Designing a minibinder against a CRM domain-containing protein

A histidine on one of the target's helices is the landmark of this site, with a methionine, two serines and an aspartate nearby and a phenylalanine on a neighbouring acidic loop. The target is a CRM domain-containing protein from Verrucomicrobiota, possibly just one domain of it, and the binder has 92 residues. All structures and binding effects here are computed predictions, not experimental results.

Target: MEPLTPSQKRALKSRAQRMEATLKLGRQGASEAFCCQLKEALSQHQLVKVRFVEFKDERKSMARHLADSVGCHLVTVVGHVAVFFQPAPLSDAQASGEESSELMA

Starting binder: PFAGLENFPPGERRRRLMMLKRMNHRVIQGILMIMHEVRKLIRALKESGRMTPELERRLQEILRMLKQALRMARRFRRQLRRRLEAMRRAAQ

Modelled complex:
């Protein structure tokens, strides 16, 4: 998975500002179920905002863990939200994206 | 952690690597949850006025140890990804 350029990050951050959070991260943290929910949301919307109800002190570390577990980009962490991005449906992308799906099994 | 893996058929090797990958995810999640609880404890002790310099030093050392464990667990995750990728390429 190629890293995002600064220009791509800026554009994604701008789009994310107007979004409502799609998912909420609660006391169970980066559970396998939550990672599956995040994967599904990314497959449908490509850009997903997650609100941290818990883990406020560890939100950057937890957000990094979520991105690594799912195999997506962590765009930004601002306040108590994190923004994730995954380009185009993964079926044709191949490589590390598909292996991220296996991480959840 | 990878010792003896080459003694298994490719399908079995993949299954064992996936098991290690799931365990690694749970380990990282657990470390983050413990760090969260330790930071909550530090805040509570400071707010109640019960924090002492010695206790704070001990709790900060625990956080440093957890951060190191987190780095190690993340390094292991990268190794797992590399091995699974290598198996995928070899199967092509």
């Amino acid at each position: 998975m190629e890293p995002l350029t600064p220009s791509q990050k800026r554009a994604l951050k701008s789009r994310a500002q107007r979004m409502e959070a799609t998912l909420k991260l609660g006391r169970q943290g980066a559970s396998e179920a939550f990672c599956c929910q995040l994967k599904e949301a990314l497959s449908q919307h490509q850009l997903v905002k997650v609100r941290f109800v818990e883990f406020k002190d560890e939100r950057k570390s937890m957000a990094r863990h979520l991105a690594d577990s799912v195999g997506c980009h962590l765009v930004t962490v601002v306040g108590h939200v994190a923004v994730f991005f995954q380009p185009a449906p993964l079926s044709d992308a191949q490589a590390s994206g598909e292996e991220s799906s296996e991480l959840m099994a | 952690p990878f010792a003896g893996l080459e003694n298994f058929p490719p399908g079995e090797r993949r299954r064992r690597l996936m098991m290690l990958k799931r365990m690694n995810h749970r380990v990282i999640q657990g470390i983050l949850m413990i760090m969260h609880e330790v930071r909550k404890l530090i805040r509570a002790l400071k707010e109640s006025g019960r924090m002492t310099p010695e206790l704070e030093r001990r709790l900060q050392e625990i956080l440093r140890m957890l951060k190191q464990a987190l780095r190690m667990a993340r390094r292991f995750r990268r190794q797992l990804r590399r091995r699974l990728e290598a198996m995928r390429r070899a199967a092509q």

The binder's first helix sets Ile28 against target His65, Leu32 against target Ser61, Met62 and His65, and Met33 and His36 against target Phe55. Its His25 and Gln29 hydrogen-bond to the target backbone around Ala30, while its Arg26, Arg39 and Arg43 pair with target Glu32, Glu58 and Asp57, respectively. The second helix contributes Arg74, Arg77 and Arg81. Mutations are always in the binder, and each trial is compared with the parent sequence, meaning the best design up to that point.

1. Arg22Asn leaves predicted binding essentially unchanged. Neither side chain makes a persistent target contact at this first-helix position, so the positive charge appears dispensable. The parent sequence stays.

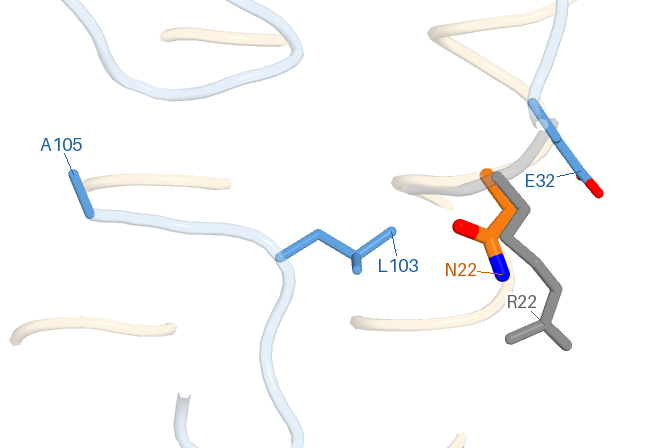
Arg22Asn near target Glu32, with the old side chain in gray, the new one in orange and target residues in blue. Only one of the repeated predictions is pictured each time, with dashes for its possible hydrogen bonds; some don't hold up in repeat predictions, and the text doesn't count them.

2. Leu32Lys is predicted to weaken binding sharply. Leucine rests against target Ser61, Met62 and His65, whereas the lysine variant yields no reliable bound structure. A likely reason is the cost of stripping water from a charged group in a spot that suits nonpolar packing. Leucine is retained.

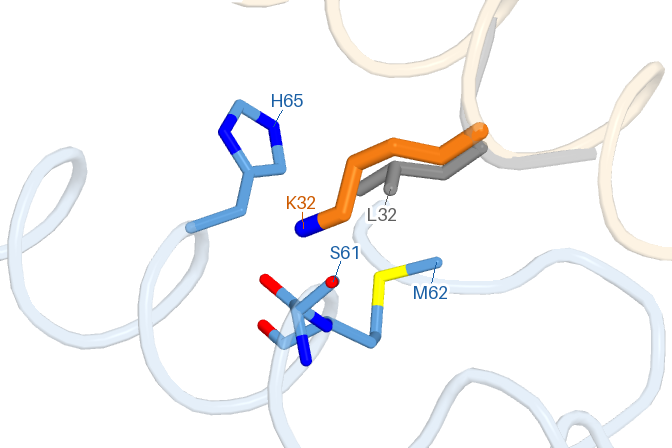
Leu32Lys overlaid on the parent's pose, with target Ser61, Met62 and His65.

3. With Arg77Phe, predicted affinity increases greatly. The second-helix arginine hydrogen-bonds to target His65 and Ser69 and leans on Asp68; phenylalanine keeps only the packing against Asp68. The contacts alone don't explain the gain, though a rigid ring may cover this helix surface at less cost than a flexible, well-hydrated arginine. This becomes the parent sequence.

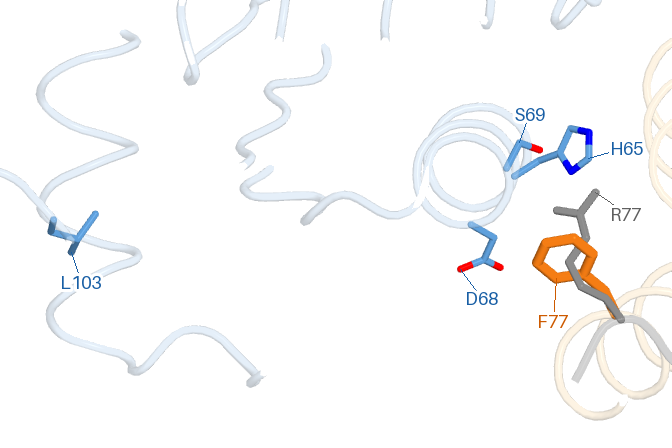
Arg77Phe beside target His65, Asp68 and Ser69.

4. Arg22Met + Leu32Ala + Arg39Met + Arg89Pro underperforms badly in silico. No dependable pose emerges. In the parent, Arg22 only grazes target Glu32 and Arg89 has no lasting contact, but Leu32 covers the Met62 patch and Arg39 forms a salt bridge with target Glu58. Lost bulk, a lost charge pair and a proline in the second helix could all contribute, and the set is discarded without separating them.

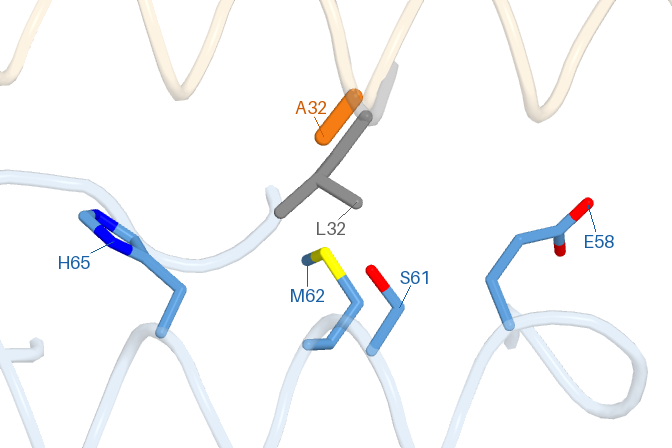
Leu32Ala with target Glu58, Ser61, Met62 and His65.

5. Leu32Met is predicted to diminish binding. Methionine touches target Ser61, Met62 and His65 just as leucine does, while binder Arg74 trades its hydrogen bond to the target's Ser61 backbone for a salt bridge with Asp68. Being hydrophobic is apparently not enough, perhaps because the more flexible chain fits less snugly. Leucine stays.

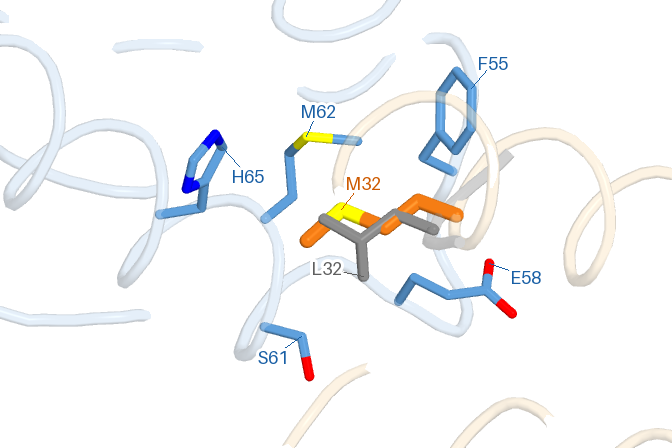
Leu32Met among target Phe55, Glu58, Ser61, Met62 and His65.

6. Predicted affinity decreases with Ile28Leu. Both isomers lie against target His65, and the variant even adds packing from binder Leu32 to target Glu58 and from binder His36 to target Glu54. The contacts offer no clear cause, although isoleucine's branching near the backbone may suit the histidine better. The mutation is dropped.

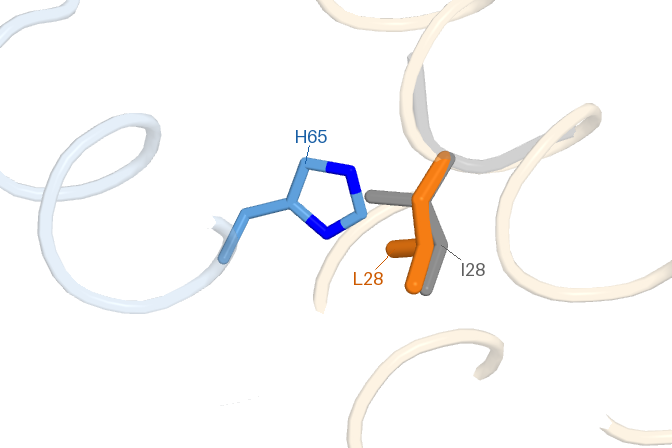
Ile28Leu next to target His65.

7. For Leu32Asp, predicted binding is much reduced. The short carboxylate reaches only target Met62, giving up Ser61 and His65. Binder His36 gains hydrogen bonds and packing with target Glu58, but binder His25 loses its packing on His65 and its bond to Ser69, and binder Gln29 leaves target Gly29. An acid probably both underfills this spot and resists burial, and the parent sequence stands.

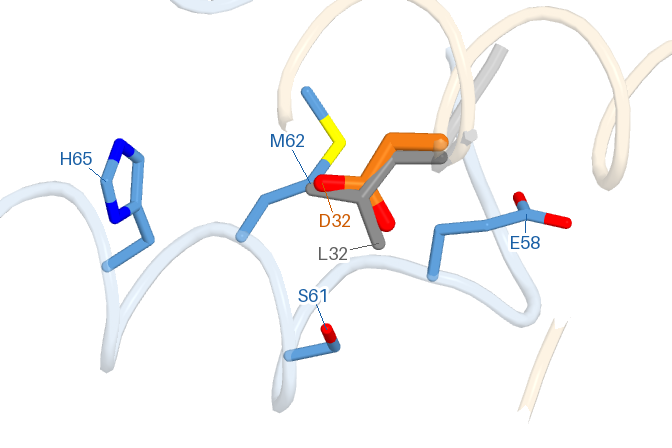
Leu32Asp with target Glu58, Ser61, Met62 and His65.

8. Arg26Glu + Leu32Arg + Phe77Met + Arg81Tyr is predicted to weaken binding severely. The complex cannot be modelled with confidence. The set puts an acid where Arg26 brushes target Glu32, puts a charge on the Met62 patch, and removes both the ring and the Arg81 salt bridge at target Asp68. Arg32 recalls the lysine of trial 2, but no single mutation can be blamed, and none is kept.

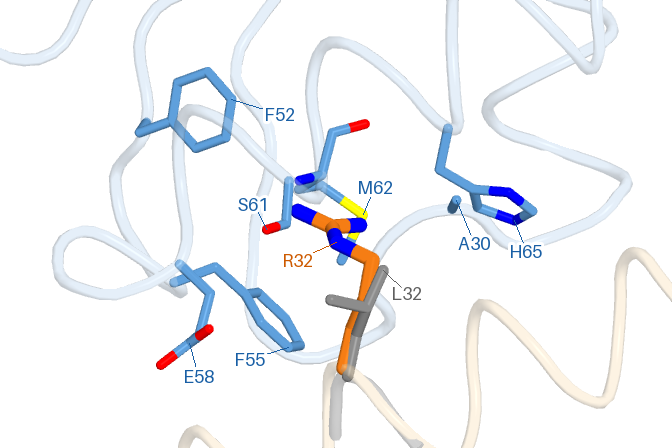
Leu32Arg overlaid on the parent's pose, with target residues including Phe55, Glu58, Met62 and His65.

9. Phe77Ser underperforms the parent sequence in silico. The ring packs against target Asp68, while serine makes no sustained contact with the target. It is presumably too small to span the gap between the helices, so phenylalanine remains.

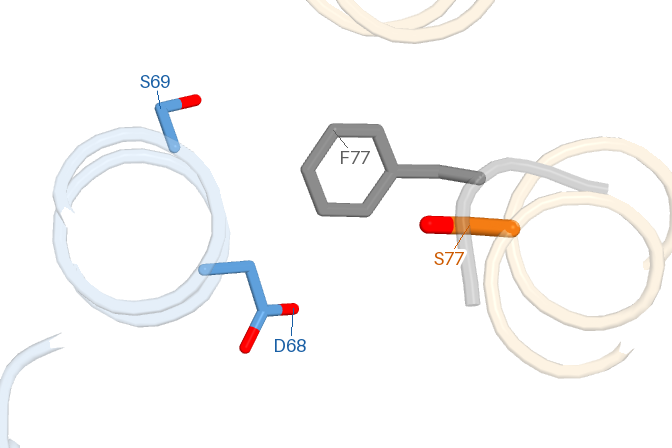
Phe77Ser opposite target Asp68 and Ser69.

10. With Leu32Glu, predicted affinity decreases steeply. Leucine's packing on target Ser61, Met62 and His65 gives way to a complex with no trustworthy pose. Extra length does not rescue an acid, and with lysine and aspartate also faring poorly, this spot seems to disfavor charge of either sign. The parent sequence is unchanged.

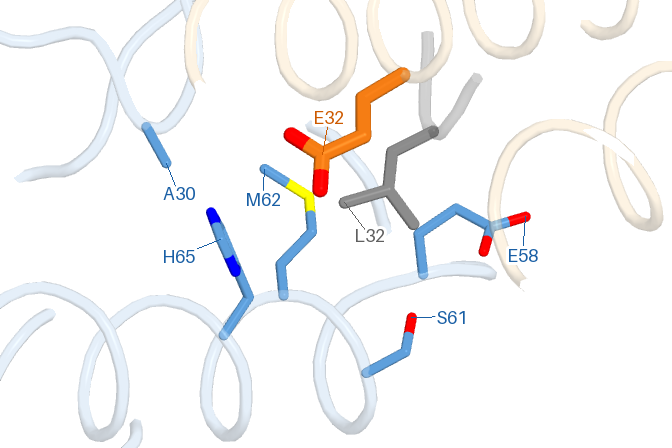
Leu32Glu with target Ala30, Glu58, Ser61, Met62 and His65.

11. Leu32Phe is predicted to boost binding substantially. The ring keeps leucine's contacts with target Ser61, Met62 and His65 and extends to Glu58. Binder Arg74 gains packing on target His65, a hydrogen bond to the Arg64 backbone and a salt bridge with Asp68. Against that, binder His25 loses its His65 packing and Ser69 bond, and binder Gln29 loses target Gly29. A broad, rigid, uncharged side chain probably fills the space better than leucine or methionine. This is the new parent sequence.

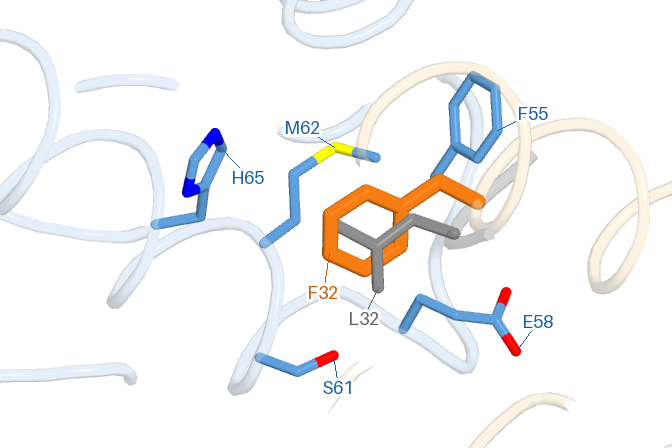
Leu32Phe among target Phe55, Glu58, Ser61, Met62 and His65.

12. Arg74Glu strongly reduces predicted binding. On the second helix, arginine packs against target Arg64 and His65, bonds to the Arg64 backbone and pairs with Asp68. Glutamate only skims Ser61, Arg64 and His65, although binder His25 regains its His65 packing. Arginine's reach and its pairing with Asp68 seem to outweigh any repulsion from target Arg64, so it stays.

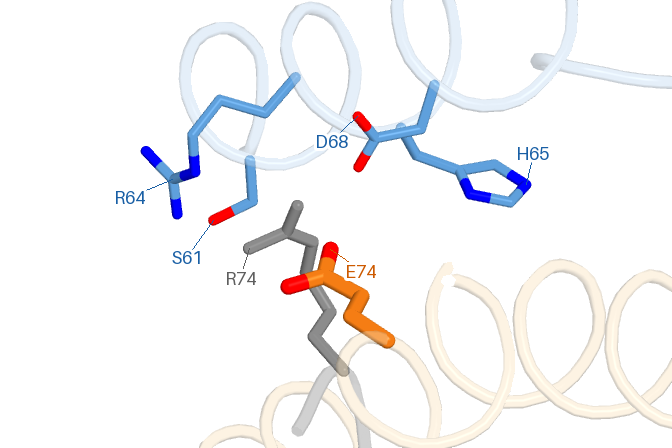
Arg74Glu facing target Ser61, Arg64, His65 and Asp68.

13. Glu47Lys + Arg74Ser + Phe77Arg + Arg81Ala underperforms by a wide margin in silico. Position 47 is off the interface either way. Ser74 and Ala81 lose contact with the target, and with it their salt bridges to Asp68. Arg77 touches Asp68 and bonds to Ser69 but lacks the packing that Phe77 now has on His65 and Ser69. Binder Phe32 gains target Phe55, while binder His25 loses its His65 bond and Arg78 its Asp68 packing. The second helix's collective loss of grip is the likely cause, and the set is rejected.

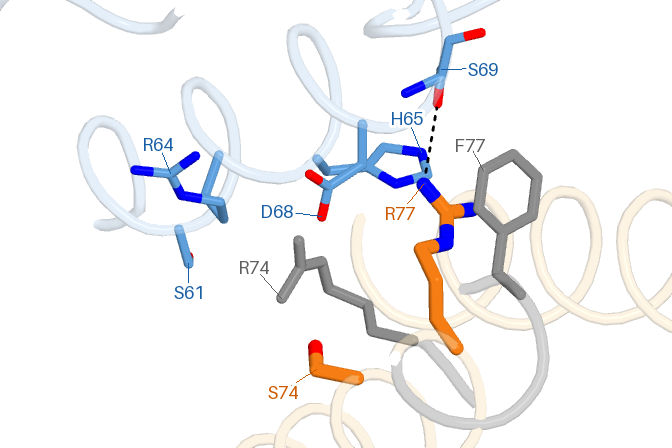
Phe77Arg and Arg74Ser with target Ser61, Arg64, His65, Asp68 and Ser69.

14. Predicted binding is about the same with Arg58Met. This second-helix position has no lasting target contact with either residue, which fits the neutral result. The mutation is not carried forward.

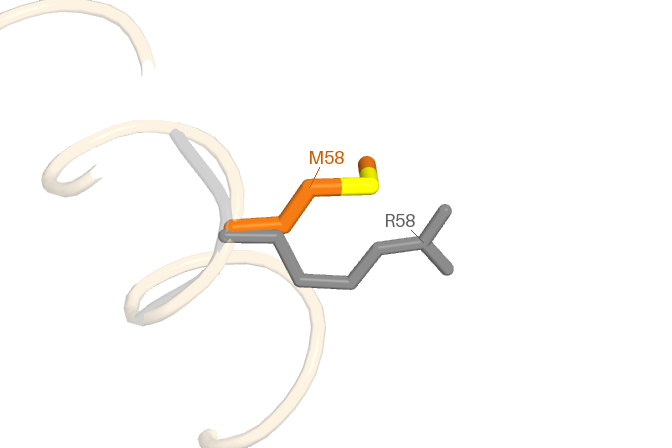
Arg58Met with the old binder overlaid on the new pose and no target residue close enough to draw.

15. Met87Leu has no appreciable effect on predicted affinity. One hydrophobic residue replaces another near the end of the second helix, and neither engages the target. The parent sequence is kept.

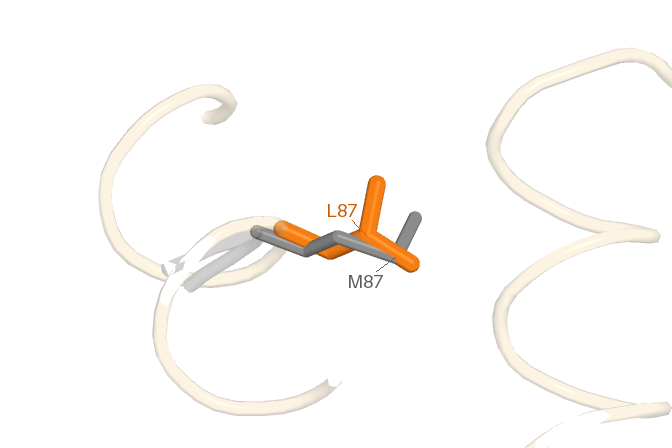
Met87Leu, with no target residue close enough to draw.

16. Phe77Leu is predicted to diminish binding greatly. Phenylalanine spreads across target His65, Asp68 and Ser69, while leucine just brushes Asp68. Binder Arg74 also loses its Arg64 backbone bond and His65 packing, and binder Arg43 its salt bridge to target Asp57, though Phe32 picks up target Phe55. Together with the arginine and serine results, this suggests that the ring's flat shape matters beyond hydrophobicity alone. Phe77 stays.

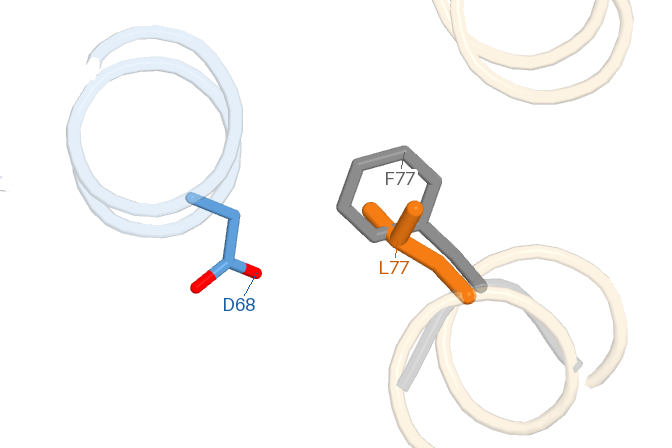
Phe77Leu near target Asp68, with the old binder overlaid on the new pose.

17. Gly11Ala + Gln29Asn + Gln68Arg + Arg78Leu outperforms the parent sequence in silico. Binder positions 11 and 68 stay clear of the target. Asn29 preserves glutamine's backbone bonds to target Gln28 and Ala30, and Leu78 still packs on target Asp68 but without arginine's salt bridge. Binder Phe32 gains target Phe55, and binder Arg74 swaps its Arg64 backbone bond for one to His65. Alanine may steady the first helix and asparagine may make the same bonds with less flexibility, but no mutation is tested alone. All four are carried forward.

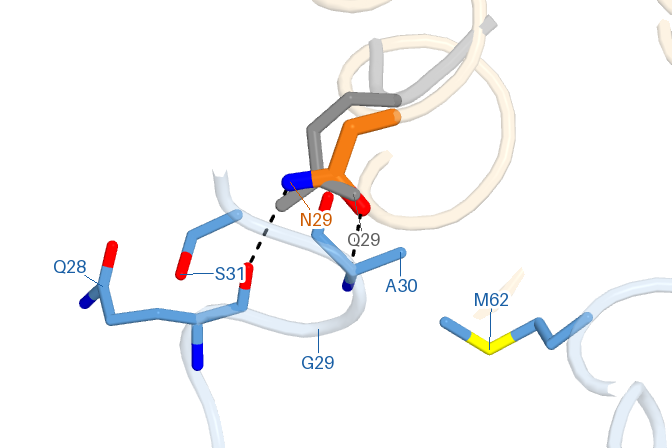
Gln29Asn beside target Gln28, Gly29, Ala30, Ser31 and Met62.

The best design overall is that of trial 17, carrying Gly11Ala + Gln29Asn + Leu32Phe + Gln68Arg + Arg77Phe + Arg78Leu. It has a confidently modelled interface and far outperforms the start in silico.

Final binder: PFAGLENFPPAERRRRLMMLKRMNHRVINGIFMIMHEVRKLIRALKESGRMTPELERRLQEILRMLKRALRMARRFFLQLRRRLEAMRRAAQ

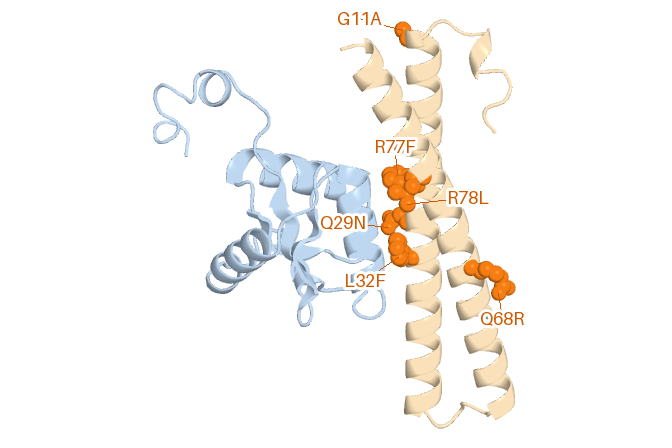
The final complex, with the target in pale blue, the binder in pale orange and side chains that differ from the start as orange spheres.

For this target, the predictions favor an aromatic ring on each side of His65. Binder Phe32 covers target Phe55, Glu58, Ser61, Met62 and His65, and binder Phe77 lies across His65, Asp68 and Ser69. They also favor isoleucine over leucine at binder position 28, and a long, positive side chain at 74 to reach target Asp68.

Around this core, the modelled interface uses binder His25 and Asn29 to bond to the target's loop backbone, Met33 and His36 to cover Phe55, and Arg26, Arg39, Arg43 and Arg81 to pair with target acids. These roles are not tested individually. The single mutations at 22, 58 and 87 make little predicted difference. What the predictions disfavor is a charge at 32, an acid at 74, and a small or aliphatic replacement for the ring at 77.